Student: Which surface of the target does this antibody cover? The target is an SH3 domain-containing protein from Xanthomonadaceae, possibly just one domain of it.

Target: MLATPVYETEVEAAYAGAINRPEPRPIAALRQGETVRVVDDAHGKDYWVCRVRKADGQTGWVPCLSLDFRAR

Starting antibody Fv: VH: EVQLQQSGPELVKPGASVKISCKASGYTFTDYWMNWVKQSPEKSLEWIGEMDVDTGLITYNQNFKAKATLTVDQSSSTAYMQLKSLTSEDSAVYYCARQKPGWDSTPPQGMDVWGTGTTVTVSS VL: DIQMTQSPASLSASVGATVTITCRTSENVNNKLAWYQQRQGKSPQLLVYAASNLGDGVPSRFSGSGSGTQYSLKINSLQSEDVARYYCQHYRFTPLTFGGGTQLEIK

Modelled complex:
């Protein structure tokens, strides 16, 4: 069972786990198989992050590969 | 009346393990994250970790990752923390404390309800 | 880890006085800051969250303020029941960290 941490901002999701930065605290988590919609994304040199929306309208940022993780 | 009732005091020898329980009542258990906090005899507070009891997401303080294991039993609305390989430095009062996740909180909340506390005394 | 420098470490004041406790953080915690009261022999209780919001049932003589790296808890009209230890705590980053505490006594 793999829960996905959700972050408040693009930058937090992009750099969670990064060395030399304070580790952002997640604002929420998604359970495996939870239905979300990708409503935005952002790319950088070393990251790809997605803004997701839950069925109840709440949004947050996750690494896009964390979503593709389930499909593989 | 929201309550977090913790298990009673523990007097144990070095090297032993203990498992502390935190039974929640008066609210929907899965709507909140559960934190664990250590209070030393010198009264300093250290965060041990947090669990989203709905999804099972756990984040540990790195200083406690080899010491503490957080688990839950959703059916009994009870959170647990096991402490292993106890030493005298683990003698403390341990608290559970609930916290609303950020998606459902505007503004984001603190730890609004704390457990009754569990005193662990490690003696040789 | 975010360092939380709380001051003073202890203070003594008369009933009716106004006191202020401060908390400096080593990084911007973006108002994700709480204050707790712990009376002798009791569990901590939430006073303030998100820097300035009072917890449920907290008397209005308590107030929180600040932003960025500097935060304050103010107690107006100090009462004898306010004898306790007070802690600030941030929740922007992991690990969550607490200030060292402030012991408040009545003169």
């Amino acid at each position: 069972m793999l829960a996905t941490p959700v972050y408040e901002t693009e930058v937090e999701a992009a750099y969670a786990g990064a060395i030399n930065r304070p580790e952002p605290r997640p604002i929420a988590a998604l359970r495996q198989g939870e239905t979300v919609r990708v409503v935005d994304d952002a790319h950088g040199k070393d990251y790809w992050v997605c803004r997701v929306r839950k069925a109840d309208g709440q949004t947050g940022w996750v690494p896009c590969l964390s979503l593709d993780f389930r499909a593989r | 009346e929201v309550q977090l009732q913790q298990s009673g005091p523990e007097l144990v020898k070095p090297g032993a393990s203990v498992k502390i329980s935190c039974k929640a009542s008066g609210y929907t258990f899965t709507d909140y994250w559960m934190n664990w906090v250590k209070q030393s005899p010198e009264k300093s507070l250290e965060w041990i970790g947090e669990m989203d009891v709905d999804t099972g997401l756990i984040t540990y303080n790195q200083n406690f990752k080899a010491k503490a294991t957080l688990t839950v039993d959703q059916s009994s609305s009870t959170a647990y923390m096991q402490l292993k390989s106890l030493t005298s430095e683990d003698s403390a009062v341990y608290y559970c404390a609930r916290q609303k996740p950020g998606w459902d909180s505007t503004p984001p909340q603190g730890m609004d309800v704390w457990g009754t506390g569990t005193t662990v005394t490690v003696s040789s | 880890d975010i360092q939380m420098t709380q001051s003073p470490a202890s203070l003594s004041a008369s009933v009716g006085a106004t006191v202020t406790i401060t908390c400096r953080t080593s990084e911007n915690v973006n108002n994700k800051l709480a204050w707790y009261q712990q009376r002798q022999g009791k569990s901590p209780q939430l006073l303030v969250y998100a820097a300035s919001n009072l917890g449920d049932g907290v008397p209005s003589r308590f107030s929180g303020s600040g932003s960025g790296t500097q935060y304050s808890l103010k107690i107006n009209s100090l009462q004898s029941e306010d004898v306790a230890r007070y802690y600030c705590q941030h929740y922007r980053f992991t690990p969550l960290t607490f200030g060292g505490g402030t012991q408040l006594e009545i003169k």

Tutor: It covers the loop from Pro22 to Pro26, the following strand from Ile27 to Arg31, and nearby strand residues including Gln58 and Thr59. Numbering is sequential along each chain, with no antibody scheme. Every structure and binding effect here is a model's plausible estimate, not a measurement.

Student: With the starting design as the template, what does light-chain T94S do?

Tutor: Predicted affinity decreases. Thr94, in CDR-L3, lies against target Arg25 and makes a backbone hydrogen bond with target Glu23. Serine still touches Arg25, but its backbone pairs with target Pro26 and the antibody sits differently. Threonine's methyl group may help hold the original alignment.

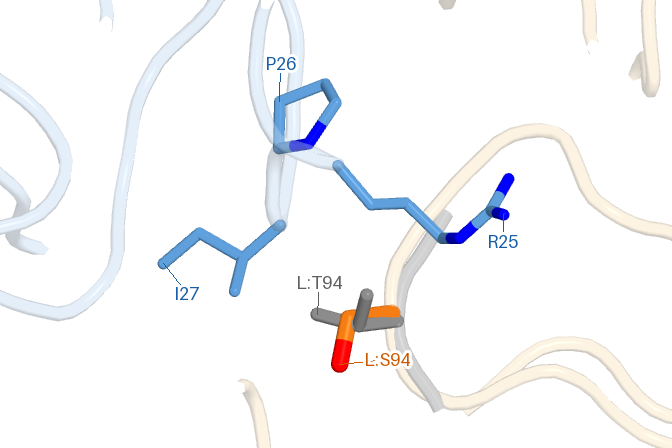
Light-chain T94S near target Arg25, Pro26 and Ile27, with the old side chain gray, the new one orange and the target blue. Each close-up shows one of several predicted models, with close polar atoms joined by dashes; a bond that most other predictions lack is treated as absent in the text.

Student: And light-chain T94K?

Tutor: It ranks far worse. The model finds no reliable binding arrangement, so the new contacts are unknown. A long, positive lysine plausibly fits poorly beside target Arg25. Thr94 stays.

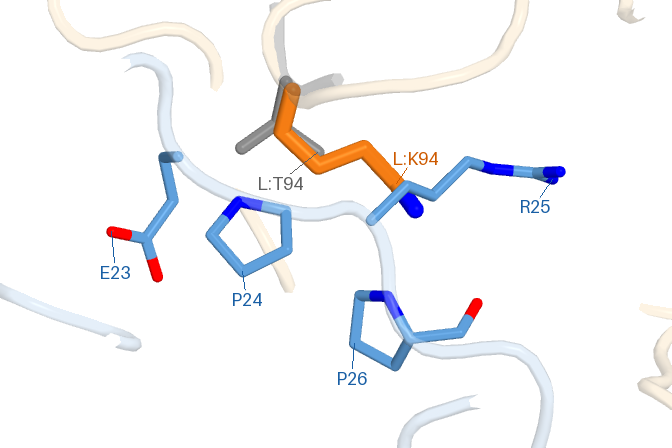
Light-chain T94K overlaid on the template's pose, beside target Glu23, Pro24, Arg25 and Pro26.

Student: How about heavy-chain D52L, G56R, T106D and P108T together?

Tutor: This mutant ranks better and becomes the template. In CDR-H2, Asp52 only grazed target Ala29, whereas Leu52 rests on both Ala28 and Ala29, a nonpolar patch that should suit leucine. Positions 56 and 106 make no lasting contact before or after, and Thr108 just brushes target Arg25 and Ile27. Leucine is an appealing explanation, but this mutant cannot separate the replacements.

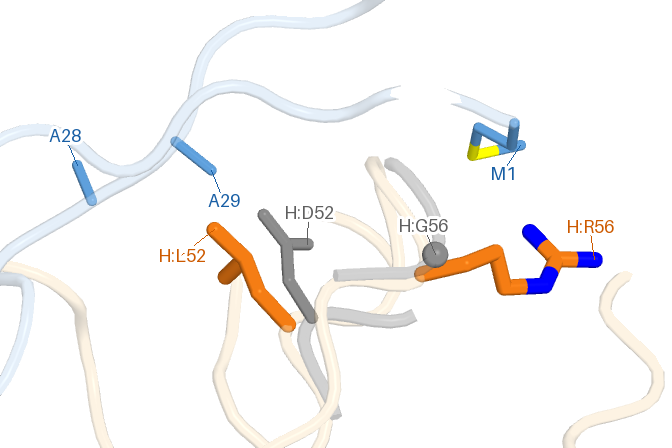
Heavy-chain D52L and G56R, with target Met1, Ala28 and Ala29.

Student: What about heavy-chain L57F and D104P with light-chain R92G and F93Q?

Tutor: The combination is computed to be strongly unfavorable, and its placement is uncertain. In the template, heavy-chain Leu57 touches target Pro5, Pro26 and Ala29, while Asp104 forms a salt bridge with target Arg51 and hydrogen bonds with Thr59. Light-chain Arg92 pairs with the backbone of target Arg25, and Phe93 covers target Pro22 and Glu23. Proline lacks Asp104's charge and backbone NH, but any of these replacements could be responsible.

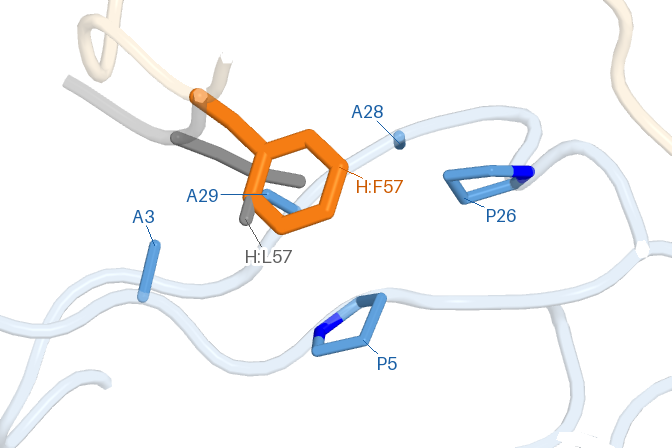
Heavy-chain L57F, with target Ala3, Pro5, Pro26, Ala28 and Ala29.

Student: What happens with heavy-chain W103N?

Tutor: It is predicted to destabilize the complex greatly. Trp103, in CDR-H3, spreads across target Val6, Ala28, Lys54, Gln58 and Thr59; the smaller asparagine reaches only Gln58. Its neighbors Gly102 and Asp104 also lose backbone hydrogen bonds to target Ile27 and Thr59. In this template, the large ring seems to keep the loop seated.

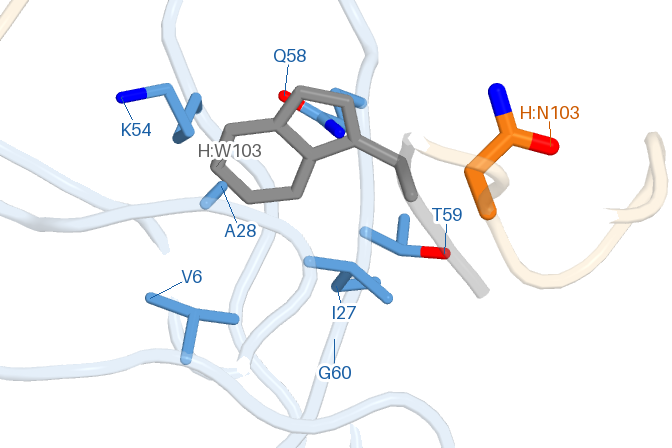
Heavy-chain W103N amid target Val6, Ile27, Ala28, Lys54 and Gln58 to Gly60.

Student: And heavy-chain E50Y, T55P and D104N plus light-chain Y91R?

Tutor: Predicted affinity decreases sharply, with no trustworthy pose. In the template, heavy-chain Glu50 forms a salt bridge with target Arg25, which light-chain Tyr91 also flanks. Removing that acid and adding an arginine could make the pocket repel Arg25. However, heavy-chain Thr55, against target Ala3, Ala29 and Arg31, changes too, as does Arg51's partner Asp104, so the cause stays open.

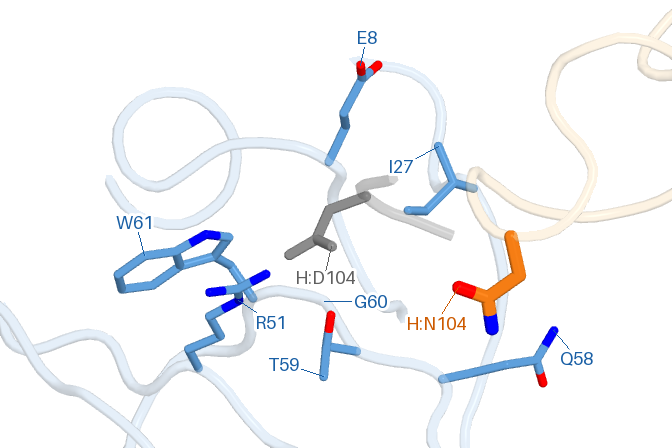
Heavy-chain D104N overlaid on the template's pose, near target Glu8, Arg51, Thr59 and Trp61.

Student: What does heavy-chain W33D do?

Tutor: The calculation heavily disfavors it. Trp33, in CDR-H1, lies against target Pro26, while aspartate makes no stable contact, and heavy-chain Leu57 loses Pro26 too. Aromatic rings pair well with proline, and a short, charged side chain probably cannot supply that surface.

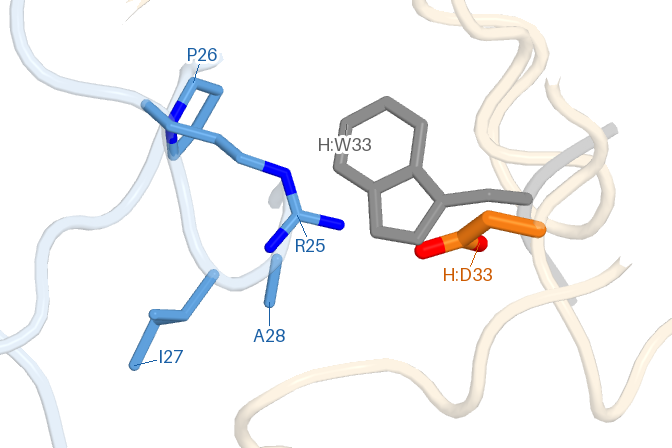
Heavy-chain W33D beside target Arg25, Pro26, Ile27 and Ala28.

Student: And heavy-chain Q109P?

Tutor: Predicted affinity increases, making this the new template. Neither glutamine nor proline holds a contact with the target, so the effect looks indirect. Heavy-chain Trp33 gains a hydrogen bond to the backbone of target Ile27, Pro101 meets target Ala28, and Thr108 bonds to target Glu8. Proline restricts the backbone and may steady CDR-H3 in a useful shape.

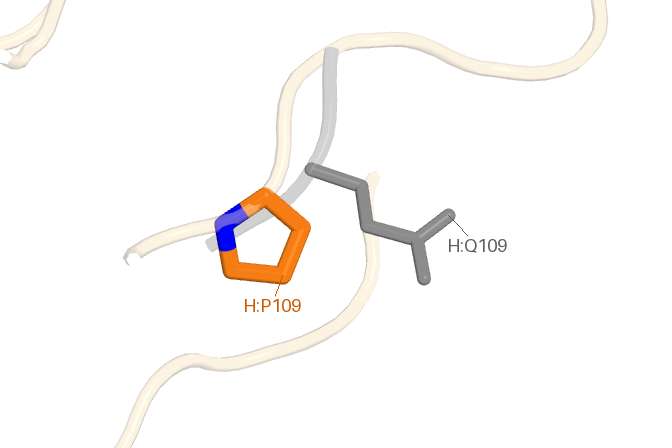
Heavy-chain Q109P, with no target residue close enough to show.

Student: What about heavy-chain D104N alone?

Tutor: It ranks about the same, so Asp104 stays. Asparagine gives up the salt bridge with target Arg51 and the contacts with Glu8 and Gly60, but hydrogen bonds to the Thr59 backbone. Light-chain Glu27 gains contact with target Pro22, perhaps compensating. The charge appears dispensable here if a small polar group remains.

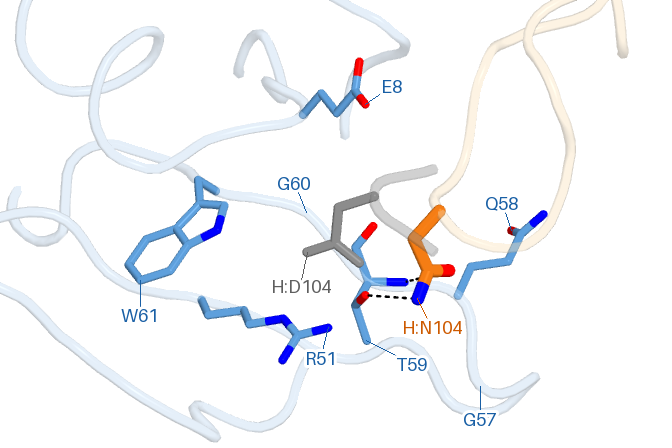
Heavy-chain D104N, near target Glu8, Arg51, Thr59, Gly60 and Trp61.

Student: How does heavy-chain R56H fare?

Tutor: Predicted affinity is essentially unchanged. Neither residue engages the target consistently, which fits a tolerant position. The template keeps Arg56.

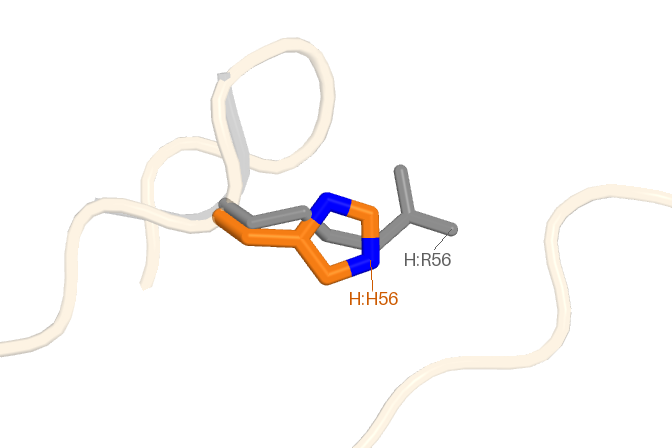
Heavy-chain R56H, with no target residue within drawing range.

Student: And heavy-chain L52P?

Tutor: It is computed to be highly unfavorable. Leucine spans target Ala28 and Ala29, but proline reaches only Ala29. Heavy-chain Trp33 picks up Ala28 and loses its hydrogen bond to target Ile27. Either shorter reach or a strained backbone could explain this.

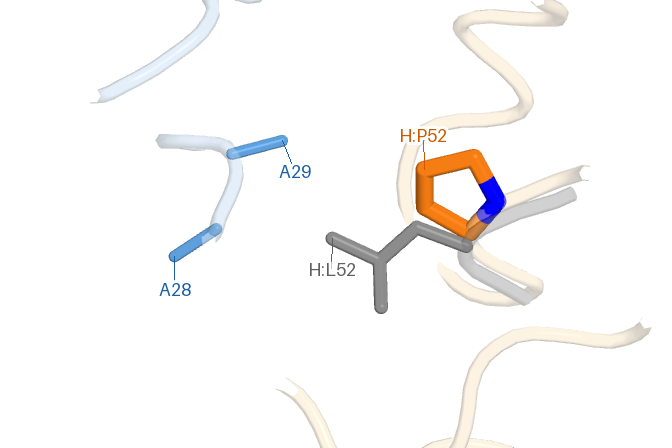
Heavy-chain L52P beside target Ala28 and Ala29.

Student: What about heavy-chain L52V?

Tutor: That also ranks far worse. Valine likewise touches only target Ala29, and Trp33 makes the same trade. Since valine lacks proline's ring, reach is the likelier shared cause: being nonpolar seems insufficient without leucine's length.

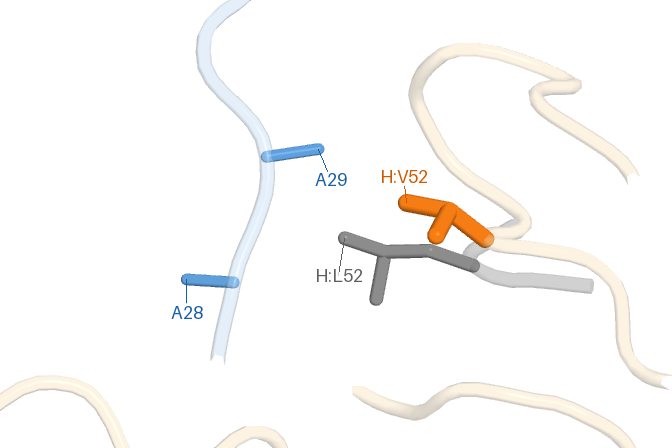
Heavy-chain L52V beside target Ala28 and Ala29.

Student: What does light-chain R92K do?

Tutor: It is computed to be roughly neutral, and Arg92 is retained. Lysine preserves both the salt bridge to target Glu12 and the backbone hydrogen bond with target Arg25, so either long, positive side chain seems to serve.

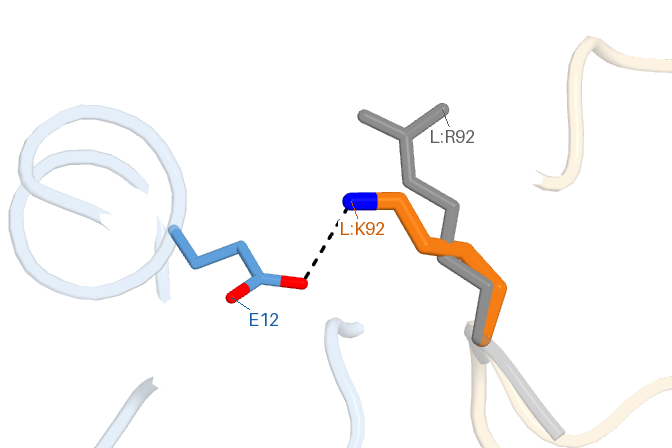
Light-chain R92K with target Glu12.

Student: And heavy-chain W103N on the present template?

Tutor: This time it is predicted to stabilize the complex, and it is carried forward. Asparagine gives up tryptophan's contacts with target Ala28 and Lys54 but keeps Gln58 and Thr59. The neighboring backbone bonds survive, and heavy-chain Asp104 gains a hydrogen bond to target Trp61, although the light-chain Arg92 salt bridge to target Glu12 goes. The two templates differ only at heavy-chain 109, so Pro109 may provide support that previously depended on tryptophan.

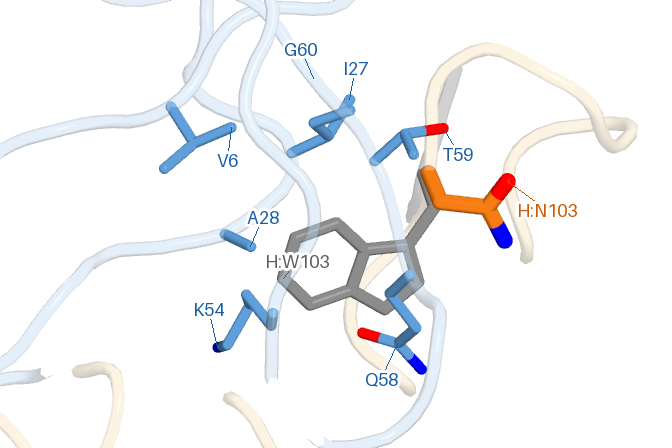
Heavy-chain W103N amid target Val6, Ile27, Ala28, Lys54 and Gln58 to Gly60.

Student: What about heavy-chain D104Y?

Tutor: It is strongly disfavored by the calculation. Aspartate bonds to target Arg51, Thr59 and Trp61, whereas tyrosine merely leans on Arg51. Heavy-chain Trp33 and Gly102 also lose their hydrogen bonds to target Ile27. Asparagine was tolerated earlier, though beside Trp103, so bulk is a likelier problem than lost charge.

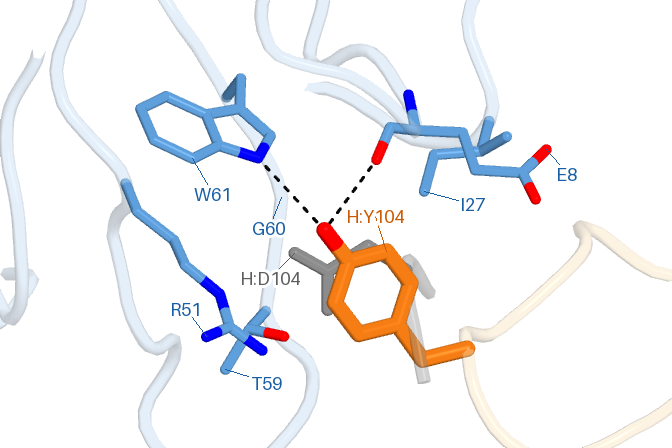
Heavy-chain D104Y, with target Glu8, Ile27, Arg51, Thr59, Gly60 and Trp61.

Student: Which design is best overall?

Tutor: The one carrying heavy-chain D52L, G56R, W103N, T106D, P108T and Q109P, with the light chain unchanged. It ranks far better than the start, and its predicted interface is confident.

Final design: VH: EVQLQQSGPELVKPGASVKISCKASGYTFTDYWMNWVKQSPEKSLEWIGEMLVDTRLITYNQNFKAKATLTVDQSSSTAYMQLKSLTSEDSAVYYCARQKPGNDSDPTPGMDVWGTGTTVTVSS VL: DIQMTQSPASLSASVGATVTITCRTSENVNNKLAWYQQRQGKSPQLLVYAASNLGDGVPSRFSGSGSGTQYSLKINSLQSEDVARYYCQHYRFTPLTFGGGTQLEIK

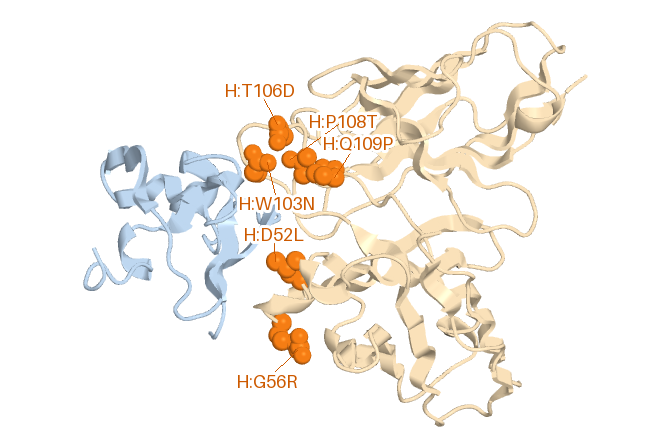
The final complex, with the target pale blue, the binder pale orange and side chains that differ from the start as orange spheres.

Student: So what does this target want from a binder?

Tutor: The predictions favor nonpolar cover for target Pro26 to Ala29, from an aromatic Trp33 and a long Leu52 on the heavy chain, with Leu57 alongside. Target Arg25 is held by heavy-chain Glu50 and Gln99 and light-chain Thr94 and Leu96. Heavy-chain Asp54 meets target Arg31, and light-chain Lys32 meets target Glu8 and Glu12, though these charge pairs are not tested individually.

In CDR-H3, the predictions favor Pro109, Gly102's backbone bond to target Ile27, and a small polar residue at 104 facing target Thr59. Asn103 is favored only with Pro109 present. They argue against shortening heavy-chain 52, putting aspartate at 33 or bulk at 104, and replacing light-chain Thr94 with serine or lysine.